# Tuning a minibinder against an insect sulfhydryl oxidase

Target, a sulfhydryl oxidase from Neoptera (possibly one domain): MEHNCPLNRVQLGYHTWNLLHTMVANYPDEPSPQKQEDIYQFFKLLARLYPCQACGRDFSHLLTQRPPVTNSQNTLSEWLCSIHNDVNQKIGKSIFDCNRVNERWRDGWNDGSCDQI

Starting minibinder, 71 residues: GKTYMEREDDDVAFMRANVDKLPDPANREGLEKALRVMEYGGASDSDDPNRAGGLSFEEVRELLEELRAAQ

Predicted complex (target, then binder):
Amino acid sequence: MEHNCPLNRVQLGYHTWNLLHTMVANYPDEPSPQKQEDIYQFFKLLARLYPCQACGRDFSHLLTQRPPVTNSQNTLSEWLCSIHNDVNQKIGKSIFDCNRVNERWRDGWNDGSCDQI
Amino acid sequence: GKTYMEREDDDVAFMRANVDKLPDPANREGLEKALRVMEYGGASDSDDPNRAGGLSFEEVRELLEELRAAQ
């Protein structure tokens, strides 16, 4: 078994989506103008600096077509969910129901399965 | 030298260019699915990060070596 090898692009993508969804799930309901500018610039810089260059170019293209919706936690999270679905469609994966984005990333599933310690 | 990601870029491009040379149709289909995932950067939030399109990375490596040997 290999110990602590560099991530491949699939592993990196998995962890990156987890980070991004968690970040936007914790975005304010009523964000300041500065916070809105910060998160917008964050996504632009992420796309430009992402180590898989083809992935970053694709993400930059998506951001140009569908810029982040930064005015609330809910709209930003739904926006990220829709971008994630664009990628899922390209790789042949099923589409996530974005009405459930907060159950998946903010609150936990409504059936209580995430509540246990 | 190249980083791991840069070497992976080369390997993905090589496999994409040569996938049709695999003799086994099931292996061609399996590698095609893996390539789509690897080319577009990732697992969805519900998938196994240790596989590409149903193949383990060891399986992907084996197919890559088969294609290299056929050159």

The binder's first helix lies against target P6, N8, R9 and P51. A long binder loop, including Y40, D45 and D47, reaches target H84, K90, I91 and K93. Structures and binding effects here are all computed, not measured.

Each trial alters the best design so far, called the reference. Replacements are always in the binder and carry forward only where stated.

## Trial 1

R to N at position 36 leaves predicted affinity about the same. This arginine in the second helix rests on target I91, which the shorter asparagine only grazes. That packing appears dispensable here, and the reference stands.

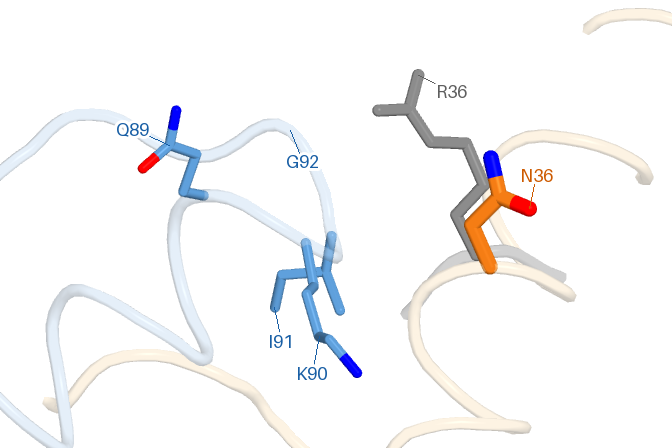
R to N at position 36 near target K90 and I91, with the old side chain gray, the new one orange and target residues blue. In every panel, a dashed line is a polar contact in that particular model; the description keeps to bonds found in a majority of the models.

## Trial 2

With F to A at position 57, the design ranks about level with the reference. Alanine gives up the ring's contacts from the third helix to target N8 and V10, suggesting that they contribute little.

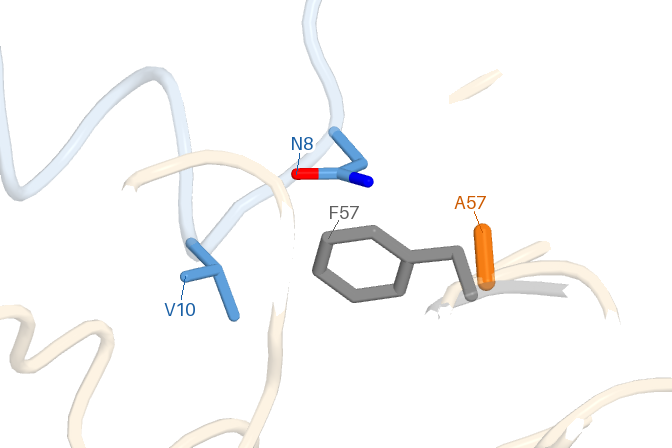
F to A at position 57, with target N8 and V10.

## Trial 3

A to P at position 43 increases predicted affinity. The loop alanine hardly reaches the target, whereas proline packs against target T16, W17, Y50 and F59, and its backbone hydrogen-bonds to W17. Binder Y40 also gains target F59 and V87, although binder N50 loses its hydrogen bond to Q11. Proline's rigid, nonpolar ring probably suits this aromatic patch and steadies the loop. This becomes the reference.

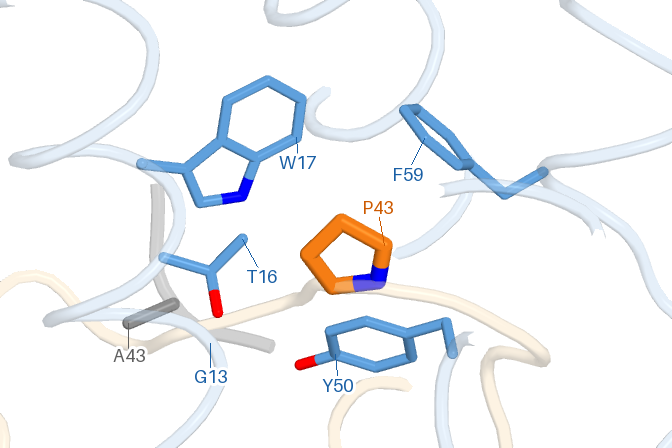
A to P at position 43, the old binder overlaid on the new pose, with target T16, W17, Y50 and F59.

## Trial 4

V to E at position 12 brings a large predicted loss. Valine, in the first helix, only brushes target R9. The variant has no reliable pose, so its contacts cannot be read. A charge may disturb a position better suited to a nonpolar residue.

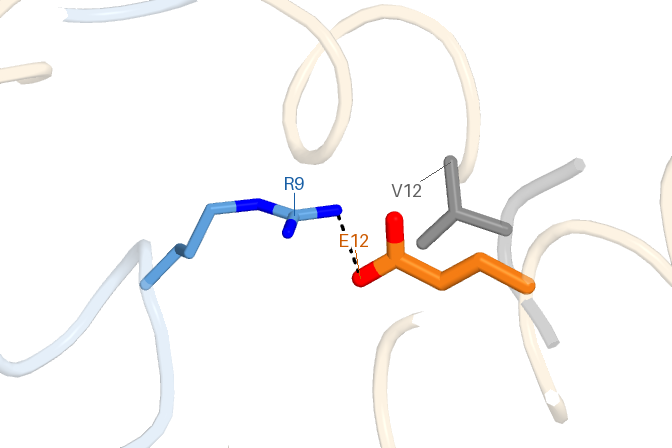
V to E at position 12, with target R9.

## Trial 5

S to A at position 44 ranks better. Both loop residues pack on target I91, but a methyl group is plausibly a better neighbor for isoleucine than a hydroxyl. Next door, binder D45 gains a hydrogen bond to target H84, while binder D9 loses contact with Q53. The alanine is kept.

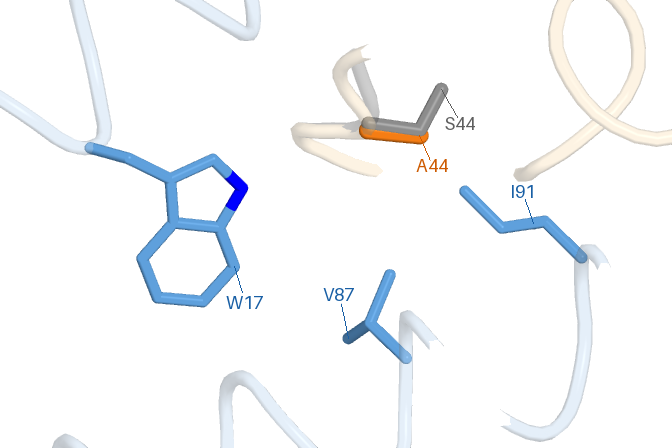
S to A at position 44, with target W17, V87 and I91.

## Trial 6

Predicted affinity decreases with S to M at position 46. The loop serine makes only glancing contacts, while methionine packs on target Y14, W17, H84 and W105. However, binder D45 loses its packing on Y14 and W17 and its hydrogen bond to H84. The larger residue seems to gain its contacts at a neighbor's expense.

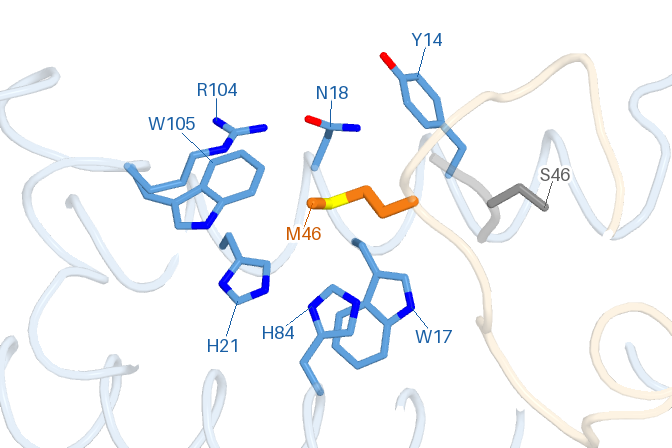
S to M at position 46, the old binder overlaid on the new pose, with target Y14, W17, H84 and W105.

## Trial 7

Y to K at position 40 scores far below the reference. The loop tyrosine spans target D58, F59, V87, K90 and I91, and lysine retains only the last two. Binder G41 also loses its backbone hydrogen bonds to D58 and F59. A flexible, charged chain likely cannot cover this partly hydrophobic surface as a ring does.

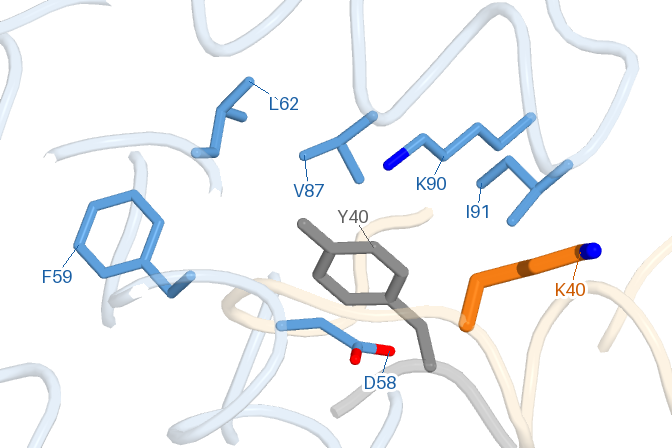
Y to K at position 40, with target D58, F59, V87, K90 and I91.

## Trial 8

M to L at position 5 yields a predicted gain. Methionine in the first helix now only skims target R9, L12 and P51. Leucine settles against N8, R9 and P51, and binder Y4 picks up target L7. The branched side chain probably fits more snugly, and it joins the reference.

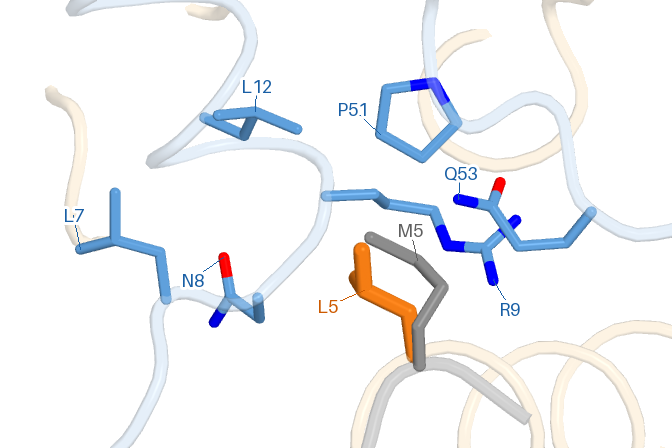
M to L at position 5, with target N8, R9, L12 and P51.

## Trial 9

V to I at position 12, together with F to A at position 57, scores above the reference. Isoleucine lightly touches target R9 and Q53, and alanine again relinquishes N8 and V10. Binder N50 regains its hydrogen bond to target Q11, but target R9 loses its salt bridge with binder E8 and its contacts with M38.

The alanine's earlier neutrality hints that isoleucine helps, but that was on another reference, and the contacts offer no clear explanation. Both replacements carry forward.

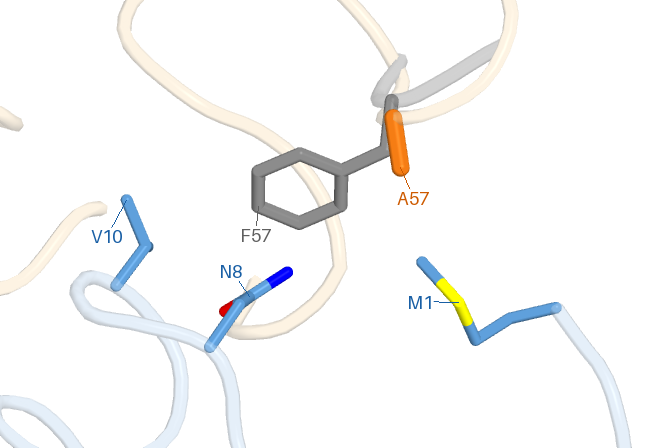
F to A at position 57, with target N8 and V10.

## Trial 10

Predicted affinity is much lower with Y to N at position 4 plus D to E at position 45. In the first helix, tyrosine covers target P6, L7 and N8, while asparagine reaches only P6. In the loop, glutamate preserves aspartate's packing on target Y14 and W17, hydrogen bond to H84 and salt bridge to K93. The lost tyrosine packing is the visible difference, but neither replacement is tested alone.

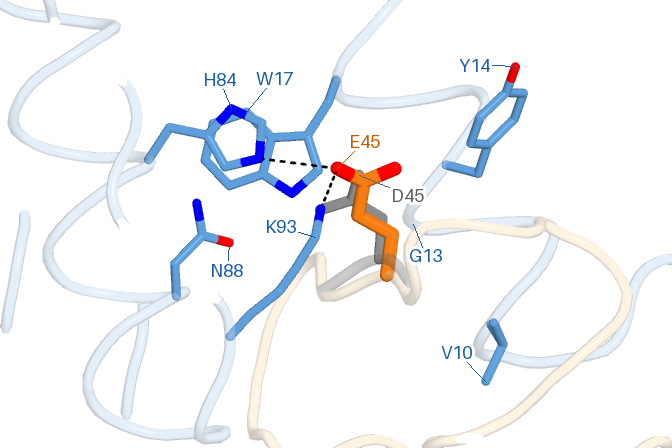
D to E at position 45, with target Y14, W17, H84 and K93.

## Trial 11

L to M at position 5 ranks far worse. Methionine packs on target P51 and Q53 instead of N8, R9 and P51. Binder E8 recovers its salt bridge to R9, evidently without compensating. This supports the inference that leucine's shape matters, since both residues are hydrophobic.

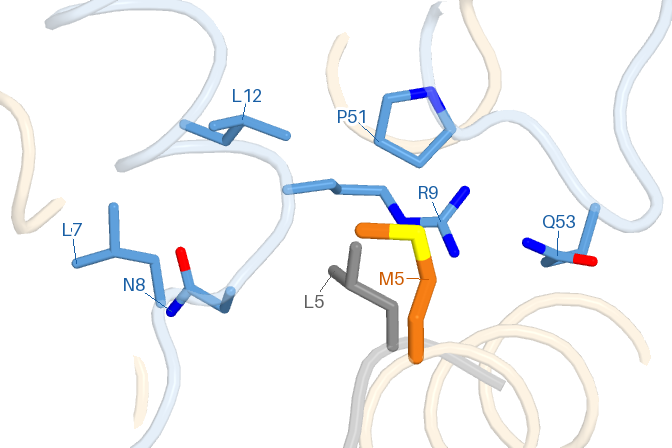
L to M at position 5, with target N8, R9, P51 and Q53.

## Trial 12

D to V at position 45, combined with A to G at position 57, sharply decreases predicted affinity. Valine touches target W17 and H84 but cannot supply the hydrogen bond to H84 or the salt bridge to K93. Binder A44 also leaves target I91. Position 57 has no lasting target contact either way, though glycine could weaken its helix. Either replacement may contribute.

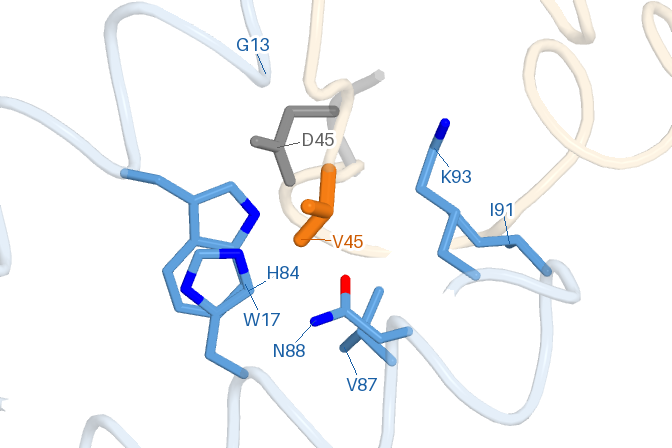
D to V at position 45, with target W17, H84 and K93.

## Trial 13

For L to K at position 5, the predicted loss is large. Lysine makes only faint contact where leucine packs, and binder Y4 loses target L7. A positive charge beside target R9 may add to the cost of a poorer fit. Binder E8 and M38 regain interactions with R9, again without rescuing the design.

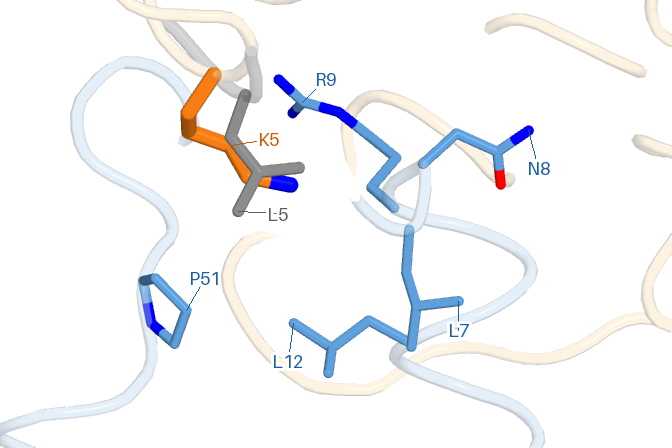
L to K at position 5, with target L7, N8, R9 and P51.

## Trial 14

R to E at position 36 ranks far below the reference. Glutamate scarcely touches target I91, binder A44 loses I91 too, and binder D45 trades target Y14 for H84. Since asparagine was tolerated earlier with similarly little contact, the negative charge may be responsible, perhaps by unsettling the binder's acidic loop.

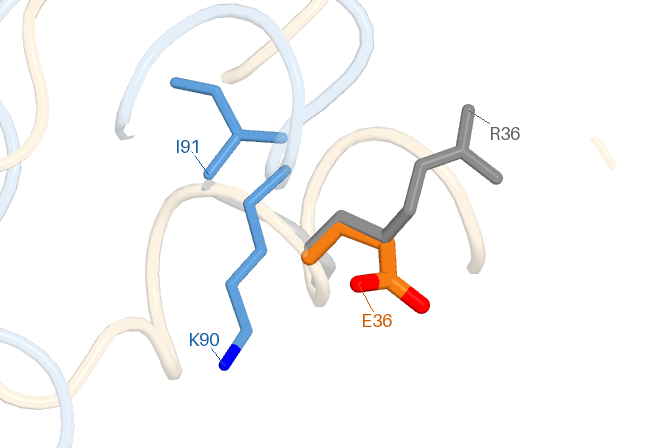
R to E at position 36, with target K90 and I91.

## Trial 15

Y to W at position 4 with D to N at position 48 lowers predicted affinity. Despite its size, tryptophan keeps only target P6, losing L7 and N8. Loop position 48 just grazes target V10 before and after. Binder D45 comes away from target Y14 and W17, and binder N50 loses its bond to Q11. With both regions changed, the loss cannot be assigned to one replacement.

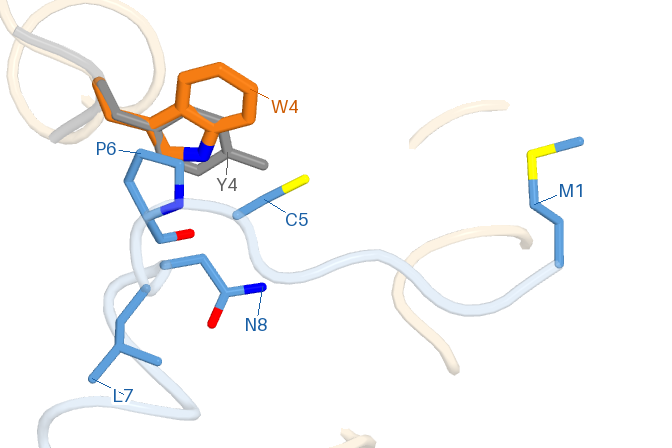
Y to W at position 4, with target P6, L7 and N8.

## Trial 16

M to A at position 38 greatly reduces predicted affinity. This methionine in the second helix only brushes target R9 and V10, and alanine still brushes R9. So small a contact change does not explain the result. Methionine may instead support the binder's own fold.

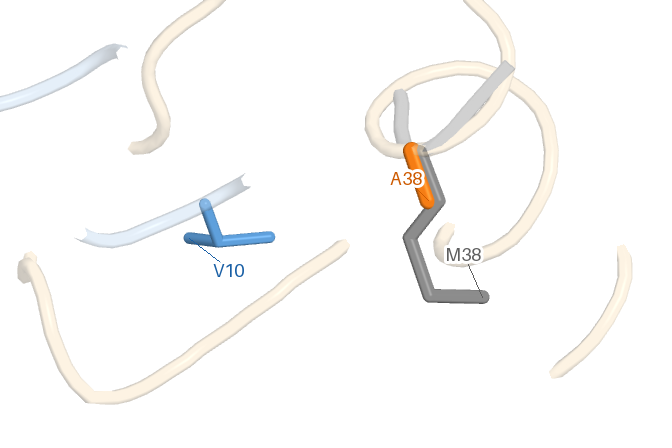
M to A at position 38, with target V10.

## Trial 17

The design with D to E at position 48 ranks worse. Both acids lie at the fringe of the interface near target V10, with glutamate also grazing Y14. Binder A44 and D45 gain backbone hydrogen bonds, but D45 loses its packing on target Y14 and W17 and its bond to H84. The longer side chain appears to rearrange the loop unfavorably.

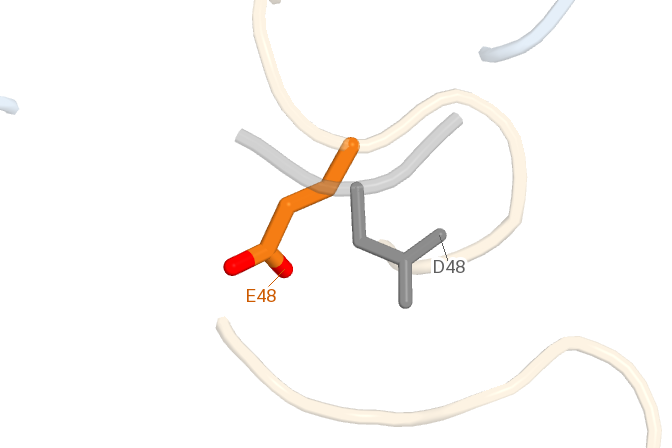
D to E at position 48, with no target residue near enough to show.

## What this target wants

The best design overall comes from trial 9: GKTYLEREDDDIAFMRANVDKLPDPANREGLEKALRVMEYGGPADSDDPNRAGGLSAEEVRELLEELRAAQ

It carries binder L5, I12, P43, A44 and A57. Its predicted affinity is far higher than that of the starting design, and its interface is confidently modelled.

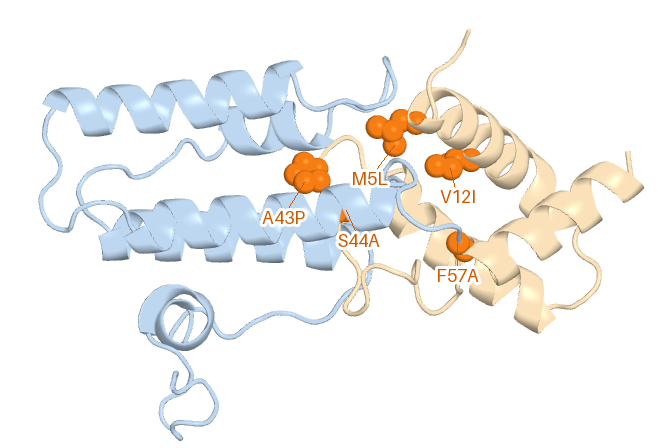
The final complex, with the target pale blue, the binder pale orange and side chains that differ from the start as orange spheres.

In the binder's loop, the predictions favor tyrosine at 40 across target F59, V87 and I91, proline at 43 against the aromatic patch around W17, and alanine at 44 beside I91. In the first helix, they favor leucine at 5 against target N8, R9 and P51, and a branched nonpolar residue at 12. Binder Y4, on target P6 to N8, and D45, linking target H84 and K93, also look worth keeping, although both were replaced only in pairs.

The predictions disfavor lysine at binder positions 5 and 40, methionine at 5 and 46, and glutamate at 12, 36 and 48. They also argue against trimming M38, despite its slight contact, whereas position 57 needs no ring. Added contacts appear not to help when they displace D45 from target Y14, W17 and H84.